Q: The target is a tail terminator from an unclassified Caudoviricetes phage: MYSINPQREQDSITAFLRAEYPHLLFVEGGLPDDENTPEGRPFPTNNEGIISFVLLHYTNSRPTGRGRSFNDHKLDQHDSRLDLFVVSASDNKARRLINDIGDRLVGFKTDGGGRVRKSGQIFSRGREVVSAKDNPSRWTRTESFVFGISAKKTA
The starting minibinder is: SEIWRLINRLAELLSRIARRPDLEAEREFERVFRRARRVYEGMPENDEERVLAKMLKGEYRRVVRAQRQ

Predicted structure:
């Protein structure tokens, strides 16, 4: 029996991003720009407006249909997805940041899995969120990535 | 810098706690936050690192309270 658990690969991606951008906050859930919790929770701001941050959203793995090898022909390979949501004070800043992150992330070799690649889905627009009571105006950019994950034989 | 290392550690711990209750991670979060607070107390209230650390503490308290209900 085999288990599909992308946690090892996910942790290696998150650690890589934190190391490459030690002065940029990367958060998995629990922050104000979650669609389920954005109203009424303040975003981080200073005198210059919103402080940039990145939301990481890892989704469930999916089989790829590519798992055959001479020694492993019975296993199906699986991929998992990462969505990055960059939030910044301007569209230009968000665009530059998400493009820079993508340039460094594509090709990164995950721990235990495959290399990161773009999903092929491109978000073509920056999204402006107009200022509300406790939340400043901000811009978002989203990019999706895919990475292979390993199946582990369970006892 | 030291303060950013502490901020990143707080974010990492918060992710663990948000996925499921974890008393060990909660204790570590509070210890790391106390250290972060000592560093940022000398900074202006609108300093980026201070704002981020305080925001993470607020989110931590919200998550823990929700899990205890």
């Amino acid at each position: 029996m085999y288990s599909i658990n992308p946690q090892r690969e996910q942790d290696s991606i998150t650690a890589f991003l934190r190391a490459e951008y030690p002065h940029l906050l990367f958060v998995e859930g629990g922050l104000p720009d979650d669609e389920n919790t954005p109203e009424g929770r303040p975003f981080p701001t200073n005198n210059e407006g919103i402080i940039s941050f990145v939301l990481l959203h890892y989704t469930n793995s999916r089989p790829t249909g590519r798992g055959r090898s001479f020694n492993d022909h019975k296993l199906d390979q699986h991929d998992s997805r990462l969505d990055l949501f960059v939030v910044s004070a301007s569209d230009n800043k968000a665009r530059r940041l998400i493009n820079d992150i993508g340039d460094r992330l594509v090709g990164f070799k995950t721990d235990g899995g495959g290399r990161v690649r773009k999903s092929g889905q491109i978000f073509s627009r920056g999204r402006e969120v107009v200022s509300a009571k406790d939340n400043p105006s901000r811009w978002t950019r989203t990019e999706s990535f895919v990475f292979g994950i390993s199946a582990k034989k369970t006892a | 810098s030291e303060i950013w290392r502490l901020i990143n550690r707080l974010a990492e711990l918060l992710s663990r706690i948000a996925r499921r209750p974890d008393l060990e991670a909660e204790r570590e979060f509070e210890r790391v936050f106390r250290r972060a607070r000592r560093v940022y107390e000398g900074m202006p209230e609108n300093d980026e690192e201070r704002v981020l650390a305080k925001m993470l503490k607020g989110e931590y308290r919200r998550v823990v309270r929700a899990q205890r209900q």
How does it sit on the target?

A: Every structure and outcome here is a computational prediction, with nothing measured in a lab. On the binder's first helix, Trp4, Asn8 and Arg19 meet the target between Pro22 and Glu28. Binder loop residue Asn46 reaches target Asn47. The third helix lies against target Leu31, Pro44 and Ile51, and its Glu59 forms a salt bridge with target Arg41.

Q: Binder Asn8 hydrogen-bonds to the backbone of target Pro22. Is binding gained or reduced with Asn8Thr?

A: Sharply reduced, in the prediction. No reliable bound pose emerges. Threonine is shorter and branched, so it probably cannot reach that backbone.

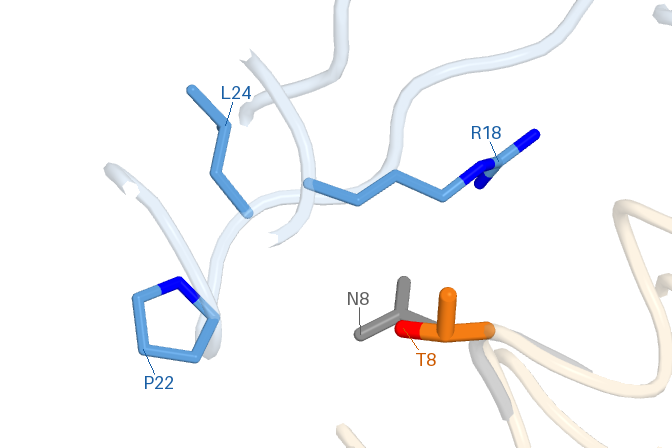
Asn8Thr overlaid on the earlier pose, with the old side chain gray, the new one orange, and target Arg18, Pro22 and Leu24 blue. Only one of the repeated predictions is pictured each time, with dashes for its possible hydrogen bonds; the description keeps to bonds found in a majority of the models.

Q: Binder Ala11, on the first helix, grazes target Arg18, Leu25, Phe26 and Val27. Is Ala11Tyr harmful or helpful?

A: Very harmful, apparently: the model cannot place the binder with confidence. The space that holds a methyl group is probably too tight for a ring.

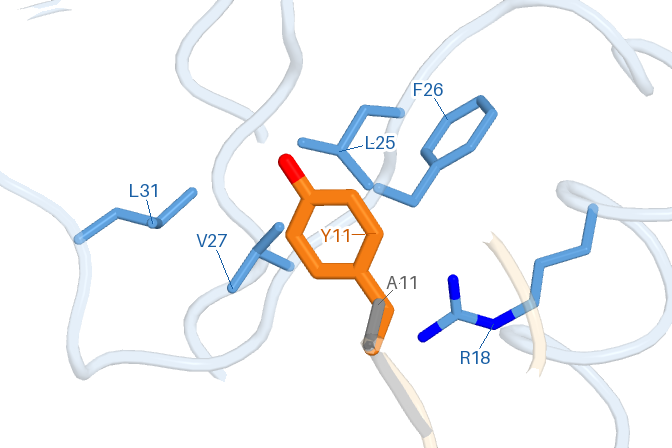
Ala11Tyr overlaid on the earlier pose, with target Arg18, Leu25, Phe26 and Val27.

Q: Would Asn8Tyr, replacing the binder's hydrogen-bond partner for target Pro22, hurt its grip?

A: Yes, predicted binding weakens greatly, and the pose is uncertain. Tyrosine likely puts its polar tip too far out, while its ring may crowd the site.

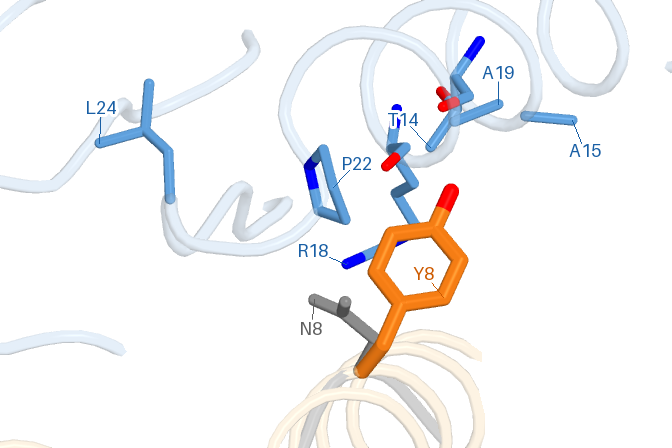
Asn8Tyr overlaid on the earlier pose, near target Arg18, Pro22 and Leu24.

Q: Binder Ile7, on the first helix, just brushes target Leu25. Before I put Ile7Asn on the order sheet, does it hurt binding?

A: Yes, binding is expected to suffer badly, with no dependable pose. So light a contact hardly explains that; isoleucine may also support the binder's own helical packing.

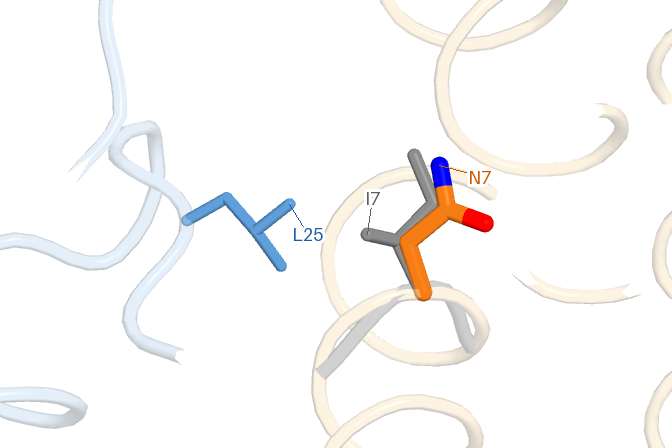
Ile7Asn overlaid on the earlier pose, beside target Leu25.

Q: Binder Arg19 forms a salt bridge with target Glu28. Would the Arg19Pro candidate bind more weakly or more strongly than the best design so far?

A: Far more weakly, the model suggests, and it finds no convincing pose. Proline removes the positive charge and may distort the helix too.

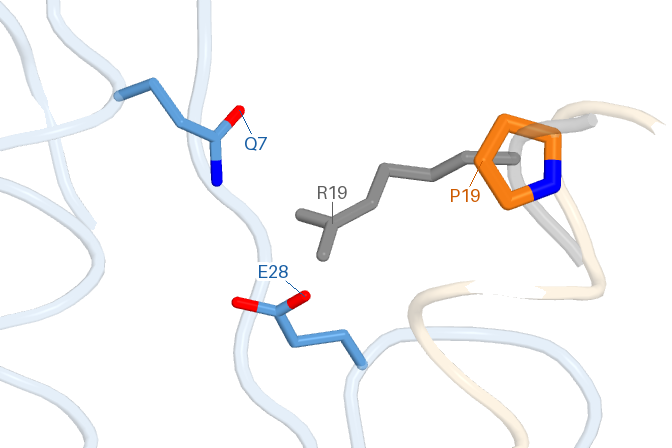
Arg19Pro overlaid on the earlier pose, with target Gln7 and Glu28.

Q: Next door, binder Ala18 has no consistent target contact. Is binding gained or reduced with Ala18Lys?

A: Gained, by the prediction, so this mutation carries forward. Lys18 hydrogen-bonds to the backbone of target Glu28. Binder Ser15 now rests against Glu28 too, while binder Met55 loses contact with target Leu31. Lysine's length probably lets it reach a strand that alanine cannot.

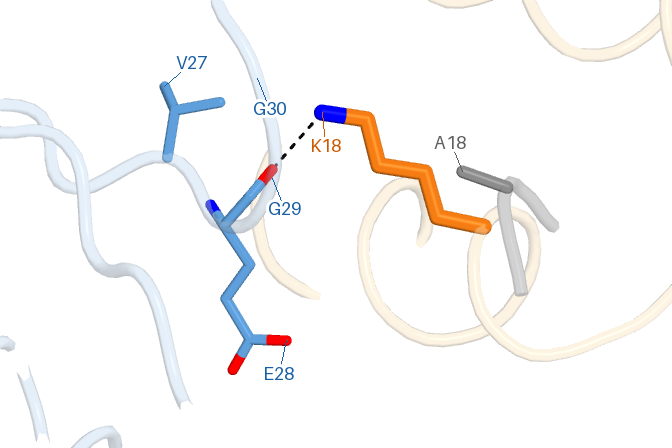
Ala18Lys with target Val27, Glu28, Gly29 and Gly30.

Q: Binder Trp4 lies against target His23 and Leu24. Is Trp4Glu harmful or helpful?

A: Severely harmful, it appears, with no trustworthy modelled pose. A smaller, charged side chain presumably cannot cover this loop as the broad ring does.

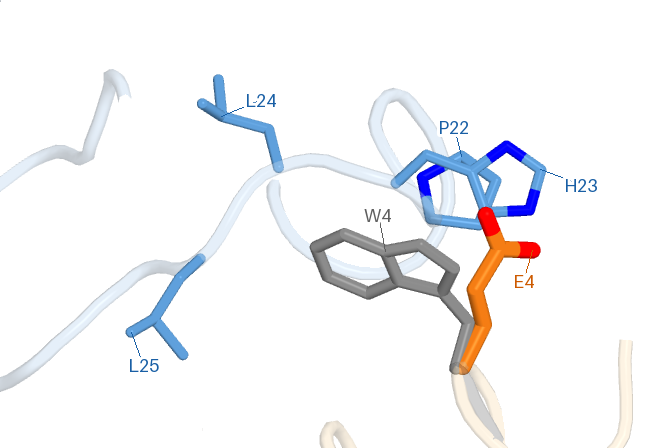
Trp4Glu overlaid on the earlier pose, with target Pro22, His23, Leu24 and Leu25.

Q: Binder Asn46 hydrogen-bonds to target Asn47. Would Asn46Tyr hurt the binder's grip?

A: No, predicted binding holds about steady, and the mutation is not kept. Tyrosine leans against target Asn47, perhaps making up for the lost hydrogen bond.

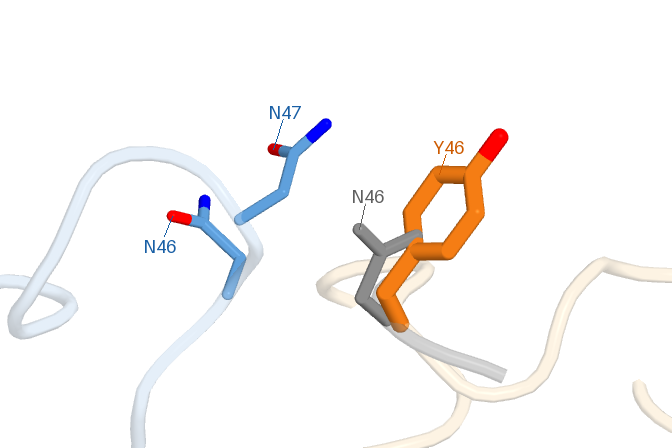
Binder mutation Asn46Tyr beside target Asn46 and Asn47.

Q: Asn8Asp changes the binder residue bonded to the backbone of target Pro22. Before I order it, does it hurt binding?

A: Yes, computed binding suffers heavily, leaving no clear pose. Aspartate keeps the shape but adds charge and cannot donate a hydrogen bond to a backbone carbonyl. Together with threonine and tyrosine, this suggests the position needs a donor with asparagine's reach.

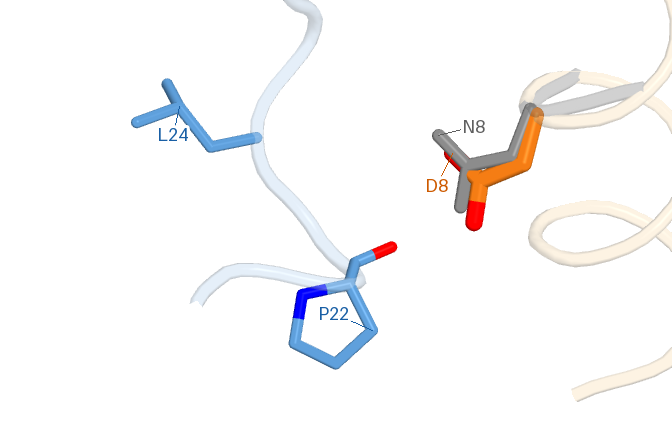
Asn8Asp overlaid on the earlier pose, with target Pro22 and Leu24.

Q: Binder Leu56, on the third helix, sits against target Leu25. Would Leu56Ile bind more weakly or more strongly than the best design so far?

A: More weakly, according to the model, so leucine stays. Isoleucine still meets target Leu25, and the backbone of binder Ala11 gains a hydrogen bond to target Arg18, so the contacts don't explain the loss. Branching near the backbone may suit the helix less well.

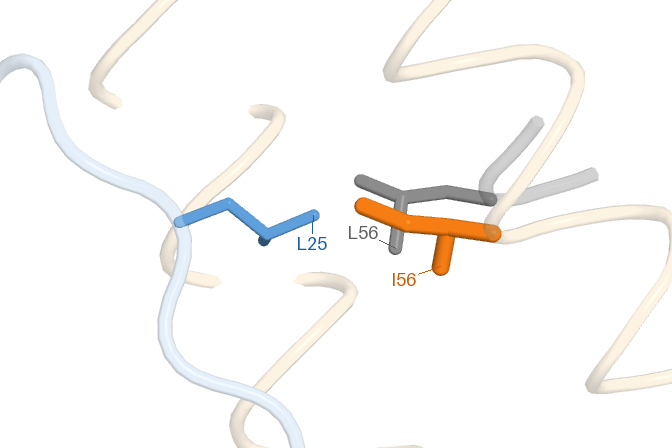
Leu56Ile beside target Leu25.

Q: Binder Gly58, on the same helix, makes no lasting target contact. Is binding gained or reduced with Gly58Arg?

A: Neither; it is predicted to be about unchanged, and glycine stays. The arginine lands near target Arg41, where repulsion might offset any benefit to the helix.

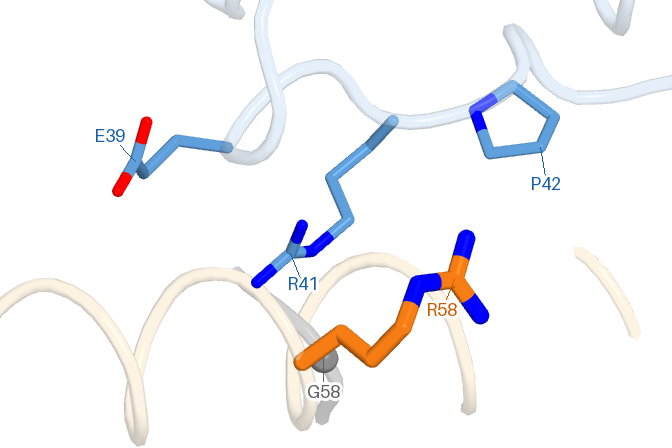
Gly58Arg with target Glu39, Arg41 and Pro42.

Q: Binder Ala11 now lightly touches target Arg18, Leu25 and Phe26. Is Ala11Ile harmful or helpful?

A: Very harmful in the model, which settles on no firm pose. As with tyrosine, extra bulk probably keeps the helix from lying close to the target.

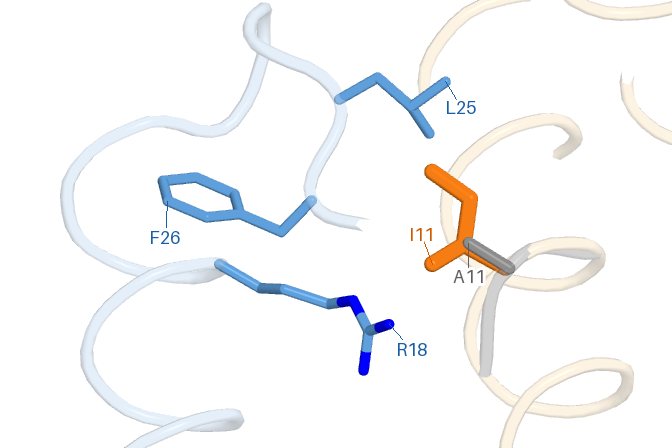
Ala11Ile overlaid on the earlier pose, with target Arg18, Leu25 and Phe26.

Q: In the best design so far, binder Arg19 forms salt bridges with target Asp11 and Glu28. Would Arg19Ser hurt its grip?

A: Yes, binding is expected to weaken greatly, and the pose becomes doubtful. Neither serine nor proline can pair with those acids, which points to a need for a long, positive side chain.

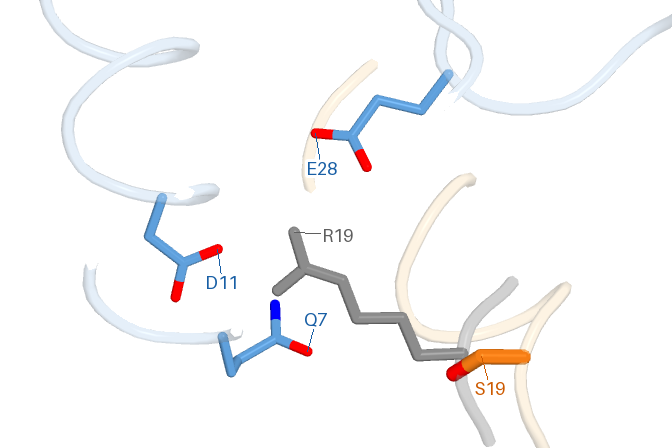
Arg19Ser with target Gln7, Asp11 and Glu28.

Q: Binder Glu12 only skims target Arg18. Before Glu12Pro goes on the order sheet, does it hurt binding?

A: Yes, predicted binding falls steeply, with no credible pose. The small contact is unlikely to be the cause. Proline lacks a backbone amide hydrogen and probably disrupts the middle of the first helix.

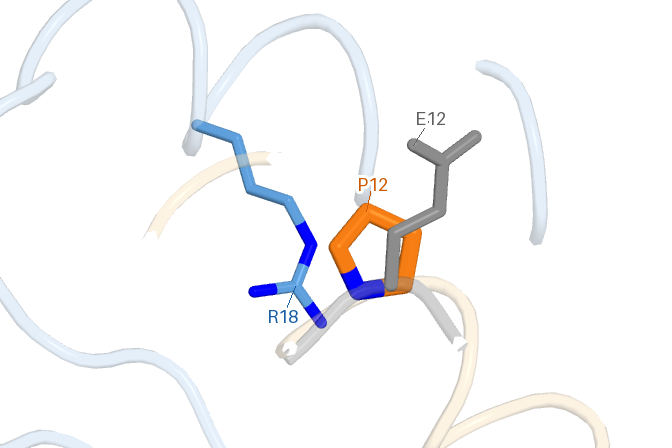
Glu12Pro beside target Arg18.

Q: Binder Met55, on the third helix, rests on target Pro44. Would Met55Trp bind more weakly or more strongly than the best design so far?

A: Much more strongly, the prediction says, and it carries forward alongside Ala18Lys. Trp55 nestles against target Leu25, Val27, Phe43 and Pro44 and hydrogen-bonds to the backbone of Pro42. Binder Asn46 also gains a backbone hydrogen bond with target Asn46 and packing against Asn47. The large ring probably fills a hydrophobic hollow that methionine leaves partly empty, with its NH helping to orient it.

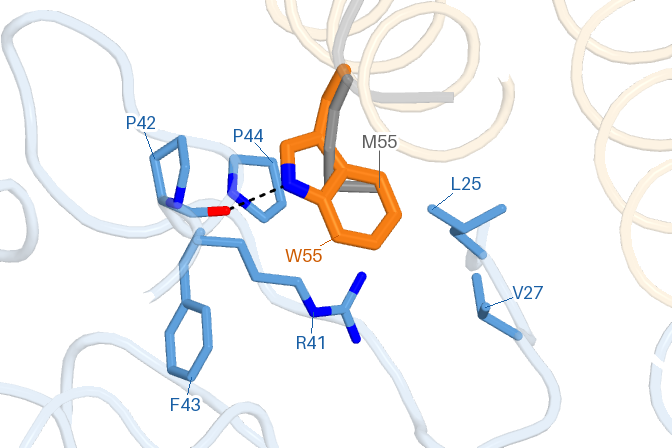
Met55Trp with target Leu25, Val27, Pro42, Phe43 and Pro44.

Q: Binder Ser15, on the first helix, touches target Glu28. Is binding gained or reduced with Ser15Asn?

A: Neither; computed binding is about the same, so serine stays. Asparagine keeps the contact and hydrogen-bonds to the backbone of target Glu28. That bond may only repay the cost of shedding water.

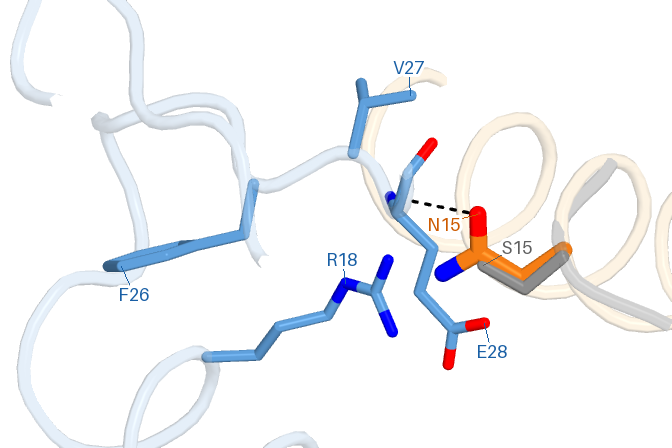
Ser15Asn with target Arg18, Phe26, Val27 and Glu28.

Q: Binder Asn46 now hydrogen-bonds with target Asn46 and Asn47 and lies against the latter. Is Asn46Trp harmful or helpful?

A: Neither, as far as the model can tell, and it is not kept. Tryptophan rests on target Asn47 without either hydrogen bond. As with tyrosine, ring contact may compensate.

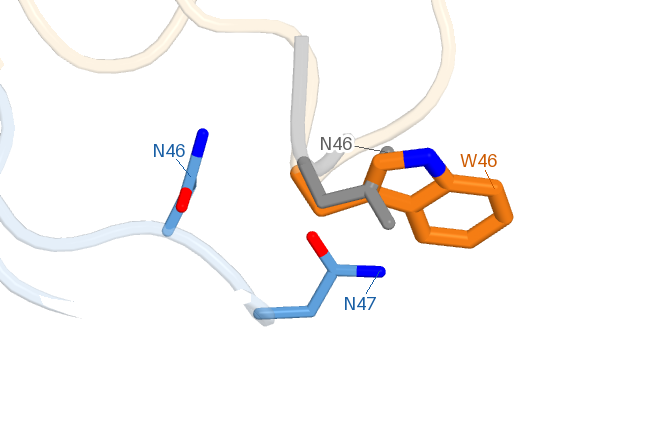
Binder mutation Asn46Trp beside target Asn46 and Asn47.

Q: Which candidate is best overall?

A: Ala18Lys/Met55Trp, which has a confidently modelled interface and is predicted to bind far better than the start: SEIWRLINRLAELLSRIKRRPDLEAEREFERVFRRARRVYEGMPENDEERVLAKWLKGEYRRVVRAQRQ

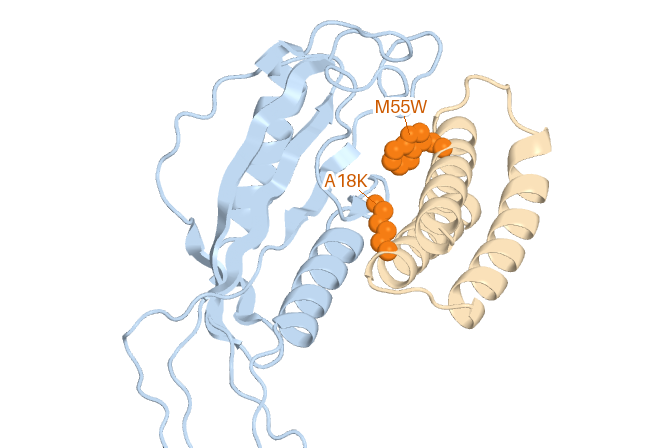
The whole complex, with the target pale blue, the binder pale orange, and the Ala18Lys/Met55Trp side chains as orange spheres.

Q: What does this target want from a binder?

A: On the binder's third helix, the predictions favor tryptophan at 55 for the target's Leu25, Val27, Phe43 and Pro44 patch, and leucine over isoleucine at 56. Binder Val51 and Leu52 cover target Pro44 and Ile51, and binder Glu59 pairs with target Arg41, though no candidate tests these.

On the first helix, they favor a broad ring at 4, a hydrophobic residue at 7, asparagine's hydrogen-bond donor at 8 and a small side chain at 11. They also favor lysine at 18 to reach the backbone of target Glu28, and arginine at 19 to pair with target Asp11 and Glu28.

Binder positions 15, 46 and 58 accept the mutations tried without predicted gain. The predictions argue against bulk at 11, proline in the first helix, smaller polar replacements at 4 or 7, and giving up Asn8 or Arg19.